Nanobody designs against a DUF6884 protein

The target is the DUF6884 domain-containing protein from Ahniella affigens.

Target sequence: MHHGFPPAKDGQGPIASRKHADGDSVSVRGSIDGILPATVRPPVAQPASFQRTESNMTKIALVSCAKSQHTQPIAAKDLYTSALFRASRRFAERFADDWYILSAAYGLLHPDQVVAPYERPLNTLTRSERQTWVDEMIEQSRATLPLASEVIVLASTHYAEGLVTWLTERGHNVILPLGTLRIGQRIQWLRQQAQPNQDQ

Starting nanobody, numbered sequentially along the chain: EVQLAESGGGLVEPGGSLRLSCAASGRTFSRYPMGWGRQAPGKQRELVATILPLGRTNYVDSVKGRFTISRDNAKNTVYLQMNSLKPEDTAVYYCNAMLNRGRRPPYDSWGQGTQVTVSS

Here is the predicted structure of the unmutated complex.
């Protein structure tokens, strides 16, 4: 069952996802502060695969929380119920050694930690609140993340930029595979990466 | 490991106030999210307030505006100021530390609890 998206005419990934720009789309052409090589390749349904890097380095994924939540206390990995979160979880579980949730309420959150639902979306934070939230993420990451790790950030660059800058300055190999893709494009790309090989 | 000792519980009238304290021991208290949970008779323990290492707080709806969590990292102490207390707040209150230890599963440390009774 598809999400109602029409297939691309040539059977390739959804080139149309780039056409969903409404005239003010953001193109991802920069790297973060020159630490990563050029622009992270935009995902498409078929030809772009997430490229694994150095196999001996611990890989950590950081996944943004979501507004949509389970109604009772439960493990954090099950608390957030949005399509983007679930796709990000599957990606993290397949491609990372460990992963954590960037929670608006609970900070850097282990996916097995049992926590209560809350109503505090990241997009309602003021500029000052966003900065204090980023500072909390940094402080907890300093305590939690091993120094010689590769960090895959599955979060909006708007909220994660300060954390990404800090991780880069700390010496992590930081990967931003989603760039500035819109939410539907992110979901589709993540789902494609988590599926078994489709080239057969 | 963190050891936690709660104090400050007691009997109070509806509308009254209490201040709970939690003394923590062990290294690096200031690095952990802390919280207060409560367990009423016959119910599961629920986490009602949390405070992150740099002071950011979160509350469940049933206590928002009435309870205030705070921490004093120099004294390794967490507080819960409870105002406008209701009979529904009657429970054993437990201090909590959320120990996120990298690749290991999370480890919660809980104190012994302190009884709060709100009764006319």
């Amino acid at each position: 069952m598809h999400h109602g998206f029409p297939p691309a005419k040539d059977g390739q990934g959804p080139i149309a996802s780039r056409k969903h720009a409404d005239g003010d789309s953001v193109s991802v052409r920069g790297s973060i502060d020159g630490i990563l090589p050029a622009t992270v390749r935009p995902p498409v349904a078929q030809p772009a695969s997430f490229q694994r890097t150095e196999s001996n380095m611990t890989k950590i994924a950081l996944v943004s929380c979501a507004k949509s939540q389970h109604t009772q206390p439960i493990a954090a990995k099950d608390l957030y119920t949005s399509a983007l979160f679930r796709a990000s979880r599957r990606f993290a579980e397949r491609f990372a050694d460990d992963w954590y949730i960037l929670s608006a309420a609970y900070g850097l959150l282990h996916p097995d930690q049992v926590v209560a639902p809350y109503e505090r979306p990241l997009n309602t934070l003021t500029r000052s609140e966003r900065q204090t939230w980023v500072d909390e993420m940094i402080e907890q990451s300093r305590a939690t993340l091993p120094l010689a790790s590769e960090v895959i950030v599955l979060a909006s660059t708007h909220y994660a930029e300060g954390l990404v800058t800090w991780l880069t300055e700390r010496g992590h190999n930081v990967i931003l595979p989603l760039g500035t893709l819109r939410i539907g494009q992110r979901i589709q790309w993540l789902r494609q990466q988590a599926q078994p090989n489709q080239d057969q | 490991e963190v050891q936690l000792a709660e104090s400050g519980g007691g009997l109070v009238e509806p509308g009254g106030s209490l201040r709970l304290s939690c003394a923590a021991s062990g290294r690096t208290f200031s690095r952990y999210p802390m919280g207060w949970g409560r367990q009423a008779p016959g119910k599961q323990r629920e986490l009602v307030a949390t405070i992150l290492p740099l002071g950011r707080t979160n509350y469940v709806d049933s206590v928002k505006g009435r309870f205030t969590i705070s921490r004093d990292n120099a004294k390794n102490t967490v507080y819960l100021q409870m105002n406008s207390l209701k009979p529904e707040d009657t429970a054993v209150y437990y201090c909590n530390a959320m120990l996120n230890r990298g690749r290991r599963p999370p480890y919660d440390s809980w104190g012994q609890g302190t009884q709060v009774t709100v009764s006319s």

Every structure and binding outcome here is a computer prediction, not a measurement.

Q: What do the swaps N100T and G102P do in the nanobody's CDR3?

A: They are predicted to boost binding, and this design becomes the current lead. Binder N100 hydrogen-bonded to the backbone of target L108, whereas T100 rests against target Y100 and H110. P102 trades glycine's backbone bond to target Y100 for contact with target T144 and P146, and binder R103 stops packing against target D98. The new packing or a stiffer loop may outweigh these losses, but neither swap can be credited alone.

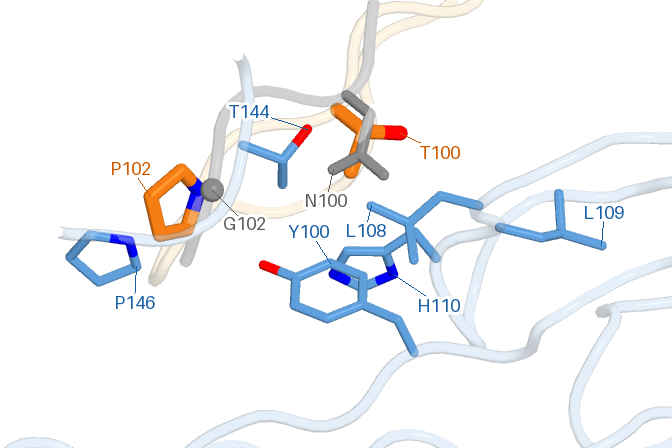
N100T and G102P near target Y100, L108, H110 and T144, with old side chains gray, new ones orange and target residues blue. Only one of the repeated predictions is pictured each time, with dashes for its possible hydrogen bonds; only those that persist from model to model count as bonds in the text.

Q: How does the current lead respond to L52M and R56G in CDR2?

A: Predicted affinity falls sharply. Binder L52 lay against target Y106, G107 and E136, while R56 packed along target W133 and E136 and hydrogen-bonded to the A104 backbone. The variant has no reliable pose, though losing arginine's long side chain is a plausible cause.

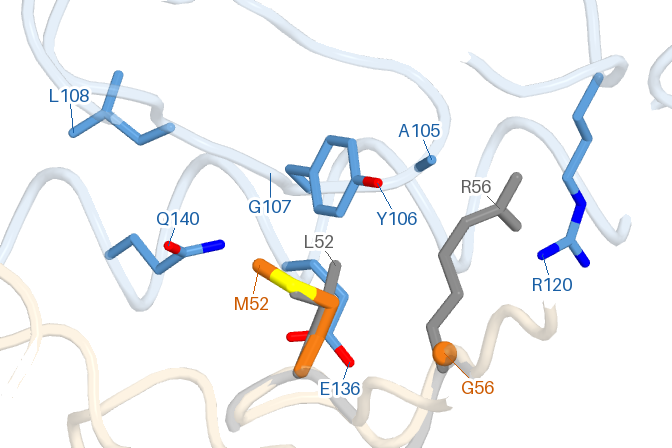
L52M and R56G overlaid on the earlier design's pose, near target Y106, R120 and E136.

Q: What about N58G in CDR2 with P106S in CDR3?

A: This design comes out far behind in the prediction. Binder N58 touched target A105, and P106 sat against target H110, D112 and Q113. The model cannot place the variant with confidence. Both swaps reduce packing surface and loosen the backbone, which may explain the loss.

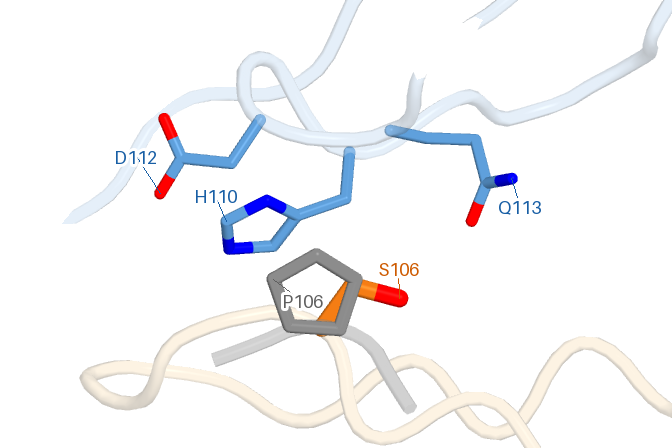
P106S beside target H110, D112 and Q113.

Q: What happens with P33V in CDR1 and T100N, which restores the starting residue?

A: The modelled interaction gets much stronger, making this the current lead. Binder T100 only packed against target Y100 and H110. N100 packs against target Y100 and T144 and hydrogen-bonds to the backbone of L108 and H110, a job well suited to an amide. Binder R103 also gains a backbone bond to target D98. Position 33 only grazes the target before and after, so N100 offers the more visible explanation, although V33 could help indirectly.

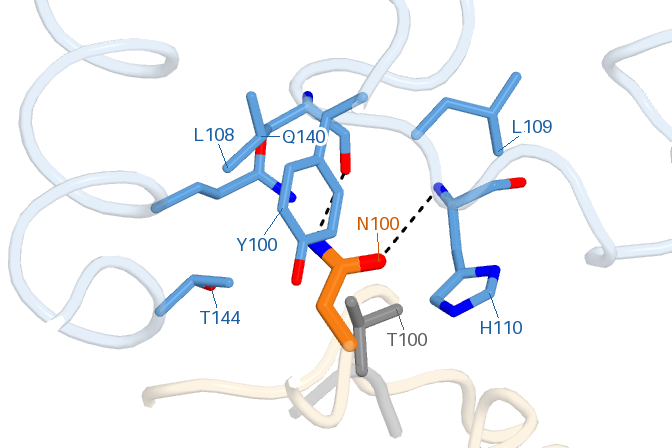
T100N among target Y100, L108, H110 and T144.

Q: How do P53K in CDR2 and R103H in CDR3 fare?

A: They are predicted to diminish binding greatly. Binder P53 packed against target Q140, whereas K53 forms a salt bridge with target E139 and a backbone bond to E136. H103 makes no lasting contact, giving up the bond to target D98, and binder R31 leaves target A143. A new salt bridge does not guarantee a better design.

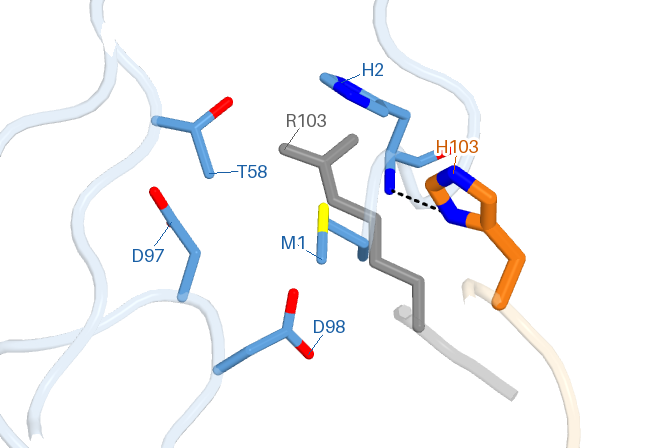
R103H near target T58, D97 and D98.

Q: What comes of V33L together with R56Y?

A: Predicted affinity falls. Binder L33 reaches target Y106, where valine merely brushed Q140. Y56 keeps arginine's contacts, adds target T132, and replaces the close approach of two positive charges with a hydrogen bond to target R120. Those changes look favorable and do not explain the result. The cost may lie elsewhere, as binder R31 loses target A143 and R103 loses its bond to target D98.

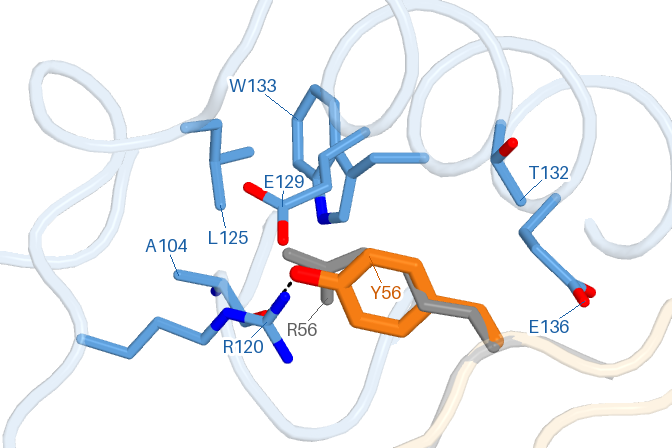
R56Y among target A104, R120, W133 and E136.

Q: And R31S in CDR1 with Y107K in CDR3?

A: The modelled interaction gets much weaker. Binder R31 packed against target A143, which the short serine hardly reaches. Y107 only skimmed target Q113, and K107 has no stable contact. Such small changes do not account for so large a drop, though the tyrosine might support the loop's shape.

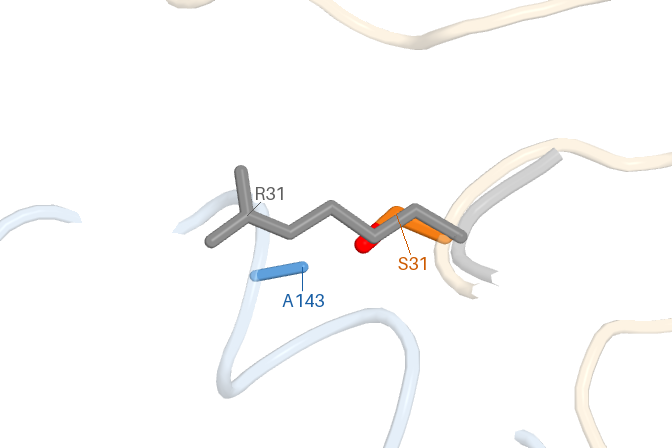
R31S beside target A143.

Q: What if R56G is paired with P106G?

A: The pair falls far behind in the prediction, and the nanobody shifts on the target. Binder G56 retains only the backbone bond to target E136. G106 exchanges proline's packing on target H110, D112 and Q113 for a backbone bond to Q113. Binder V33, Q44 and T50 find new contacts, but R31, P53 and L54 lose their hold on target A143, Q140 and E139, respectively. The two removed side chains probably helped fix the orientation.

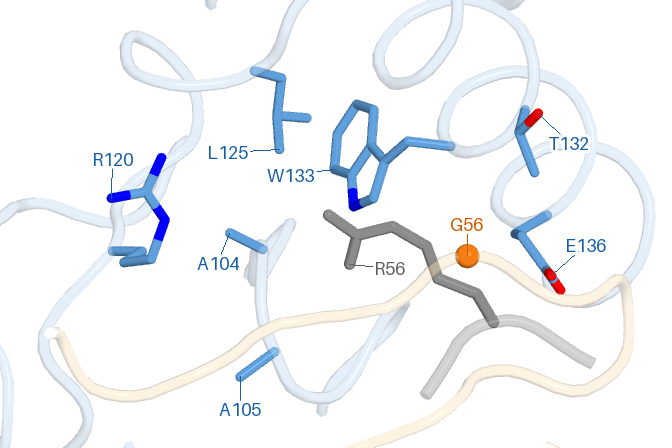
R56G near target A104, R120, W133 and E136.

Q: Where do R56L and N58H leave the design?

A: It comes out behind the current lead in the prediction. Binder L56 still packs on target W133 and E136 and adds T132, but its nonpolar side chain cannot bond to the A104 backbone. H58 extends asparagine's contact with target A105 to Y118 and R120, while binder T57 loses its backbone bond to R120. The extra packing seems not to repay the lost hydrogen bonds.

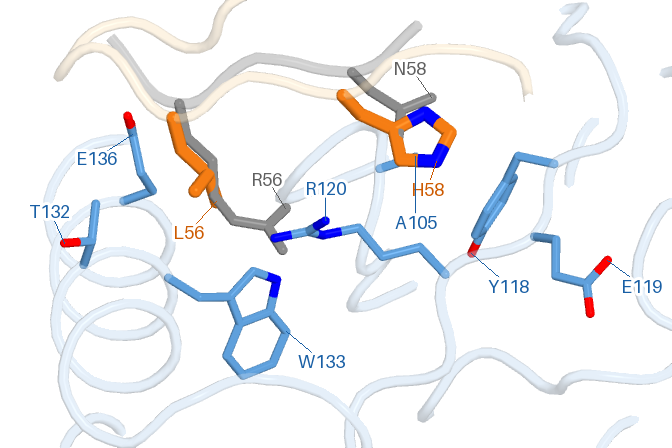
R56L and N58H near target A105, Y118, R120, W133 and E136.

Q: What is the effect of R56Y alongside P102M?

A: Predicted affinity falls steeply. Binder R56 was seated against target W133 and E136, while P102 in the current lead only brushes target D98, Y100 and T144. No dependable pose emerges. Y56 kept its contacts in an earlier design, which hints that proline matters for CDR3's shape, but neither swap is tested alone.

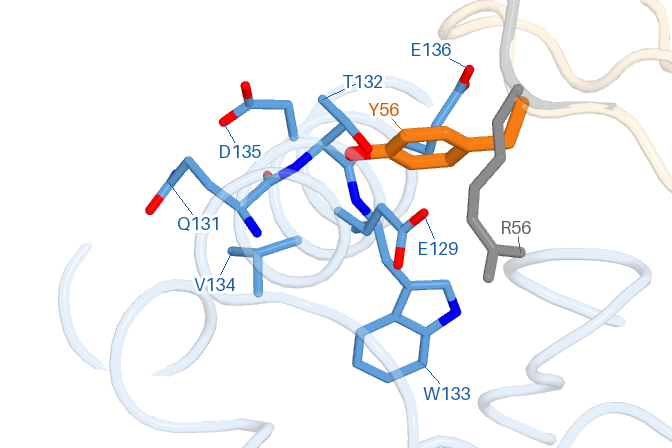
R56Y overlaid on the earlier design's pose, near target T132, W133 and E136.

Q: How does P53T combine with N100L?

A: Together they are predicted to diminish binding considerably. Binder T53 gives up proline's contact with target Q140 and hydrogen-bonds to E136. L100 resembles asparagine in size and packs against target Y100, L108, H110 and T144, but cannot make the amide's bonds to the L108 and H110 backbone. Covering those polar groups without a partner may be costly.

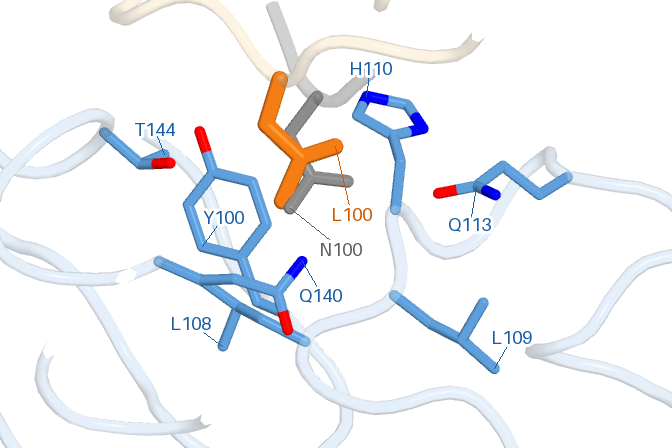
N100L among target Y100, L108, H110 and T144.

Q: What follows from T57N and N100H?

A: The modelled interaction gets weaker. Binder N57 keeps threonine's backbone bond to target R120. H100 lies against target L109, H110 and Q113, without asparagine's hydrogen bonds or its packing on target Y100 and T144. That makes position 100 the likelier cause, with the ring apparently unable to copy the amide's geometry.

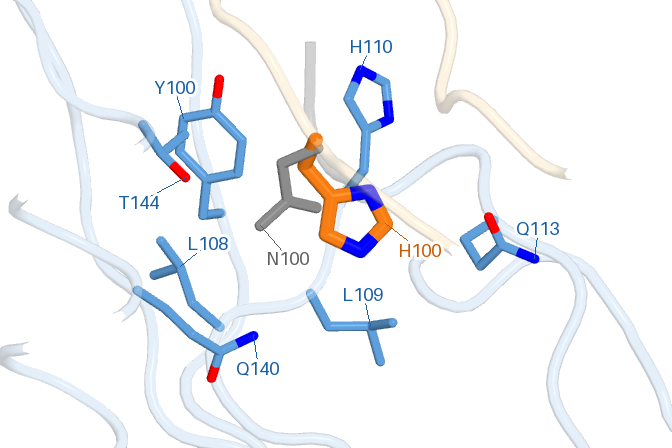
N100H near target Y100, L109, H110 and Q113.

Q: What about L54I in CDR2 with R103E in CDR3?

A: The prediction puts this design far behind. Binder L54 lay across target D135, E136 and E139, and R103 made a backbone bond to target D98. The variant's pose is uncertain. Glutamate could be repelled by D98, and isoleucine's branch next to the backbone could disturb CDR2.

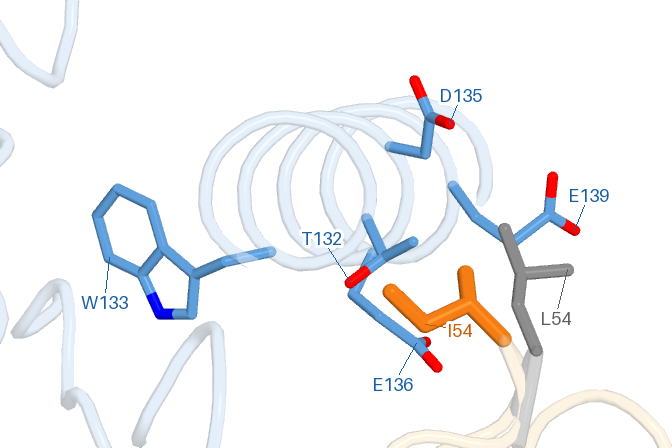
L54I overlaid on the earlier design's pose, near target D135, E136 and E139.

Q: How does CDR2 respond to T50V and L52I?

A: Predicted affinity falls a long way. Binder V50 packs on target Y106 as threonine did, and I52 keeps leucine's contacts with Y106 and E136 but misses G107. Binder R56 also loses its bond to target A104, and R31 leaves target A143. Even these similar side chains appear to upset a close fit.

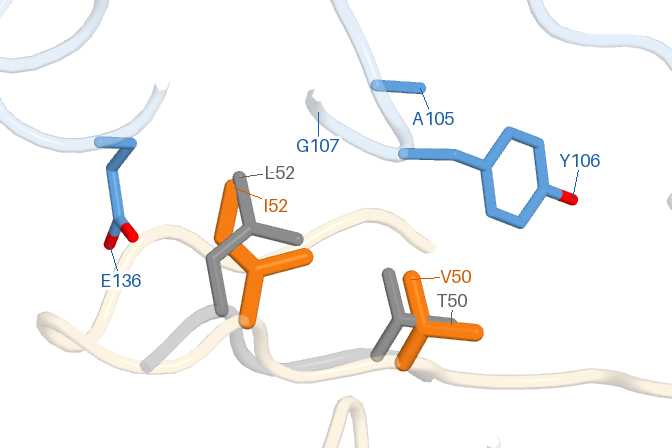
T50V and L52I near target Y106, G107 and E136.

Q: What do N100S and P106K do to CDR3?

A: The modelled interaction becomes far weaker. Binder N100 bonded to the backbone of target L108 and H110, and P106 packed against H110, D112 and Q113. The variant cannot be placed reliably. Serine may be too short to make both bonds, and lysine lacks proline's compact ring.

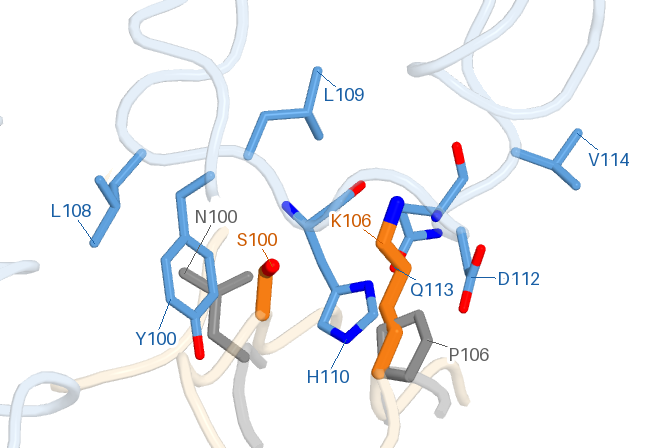
N100S and P106K overlaid on the earlier design's pose, near target L108, H110, D112 and Q113.

Q: Which design is best overall?

A: The current lead, with P33V and G102P and with N100 restored. It comes out far ahead of the start in the prediction, and its interface is modelled with confidence.

Final sequence: EVQLAESGGGLVEPGGSLRLSCAASGRTFSRYVMGWGRQAPGKQRELVATILPLGRTNYVDSVKGRFTISRDNAKNTVYLQMNSLKPEDTAVYYCNAMLNRPRRPPYDSWGQGTQVTVSS

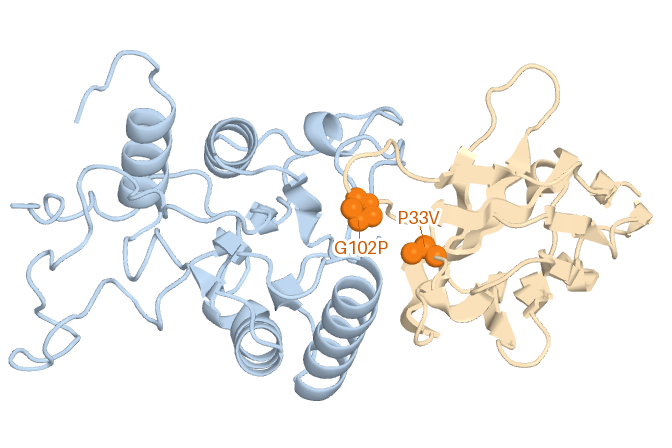
The whole final complex, with the target pale blue, the binder pale orange and side chains that differ from the start as orange spheres.

Q: What does this target want from a binder?

A: The predictions favor a closely fitted CDR2 along target Y106 and the W133–Q140 stretch. On the binder, that means T50 and L52 against Y106, P53 against Q140, L54 across the helix's acidic residues, and a long side chain at 56 that both packs and hydrogen-bonds. Arginine serves there despite nearby target R120. Backbone bonds from binder positions 54–57 to target E136 and R120 complete this patch.

In CDR3 they favor an amide at 100 for the backbone of target L108 and H110, prolines at 102 and 106, and arginine at 103 beside target D98. In CDR1, they favor keeping V33 and R31, whose contact with target A143 disappears in several weaker designs.

The predictions discourage glycine at 56, replacing P53 or P106, isoleucine at 52 or 54, and giving up hydrogen bonds for extra packing. Since every swap comes with a partner, these preferences are inferences from pairs.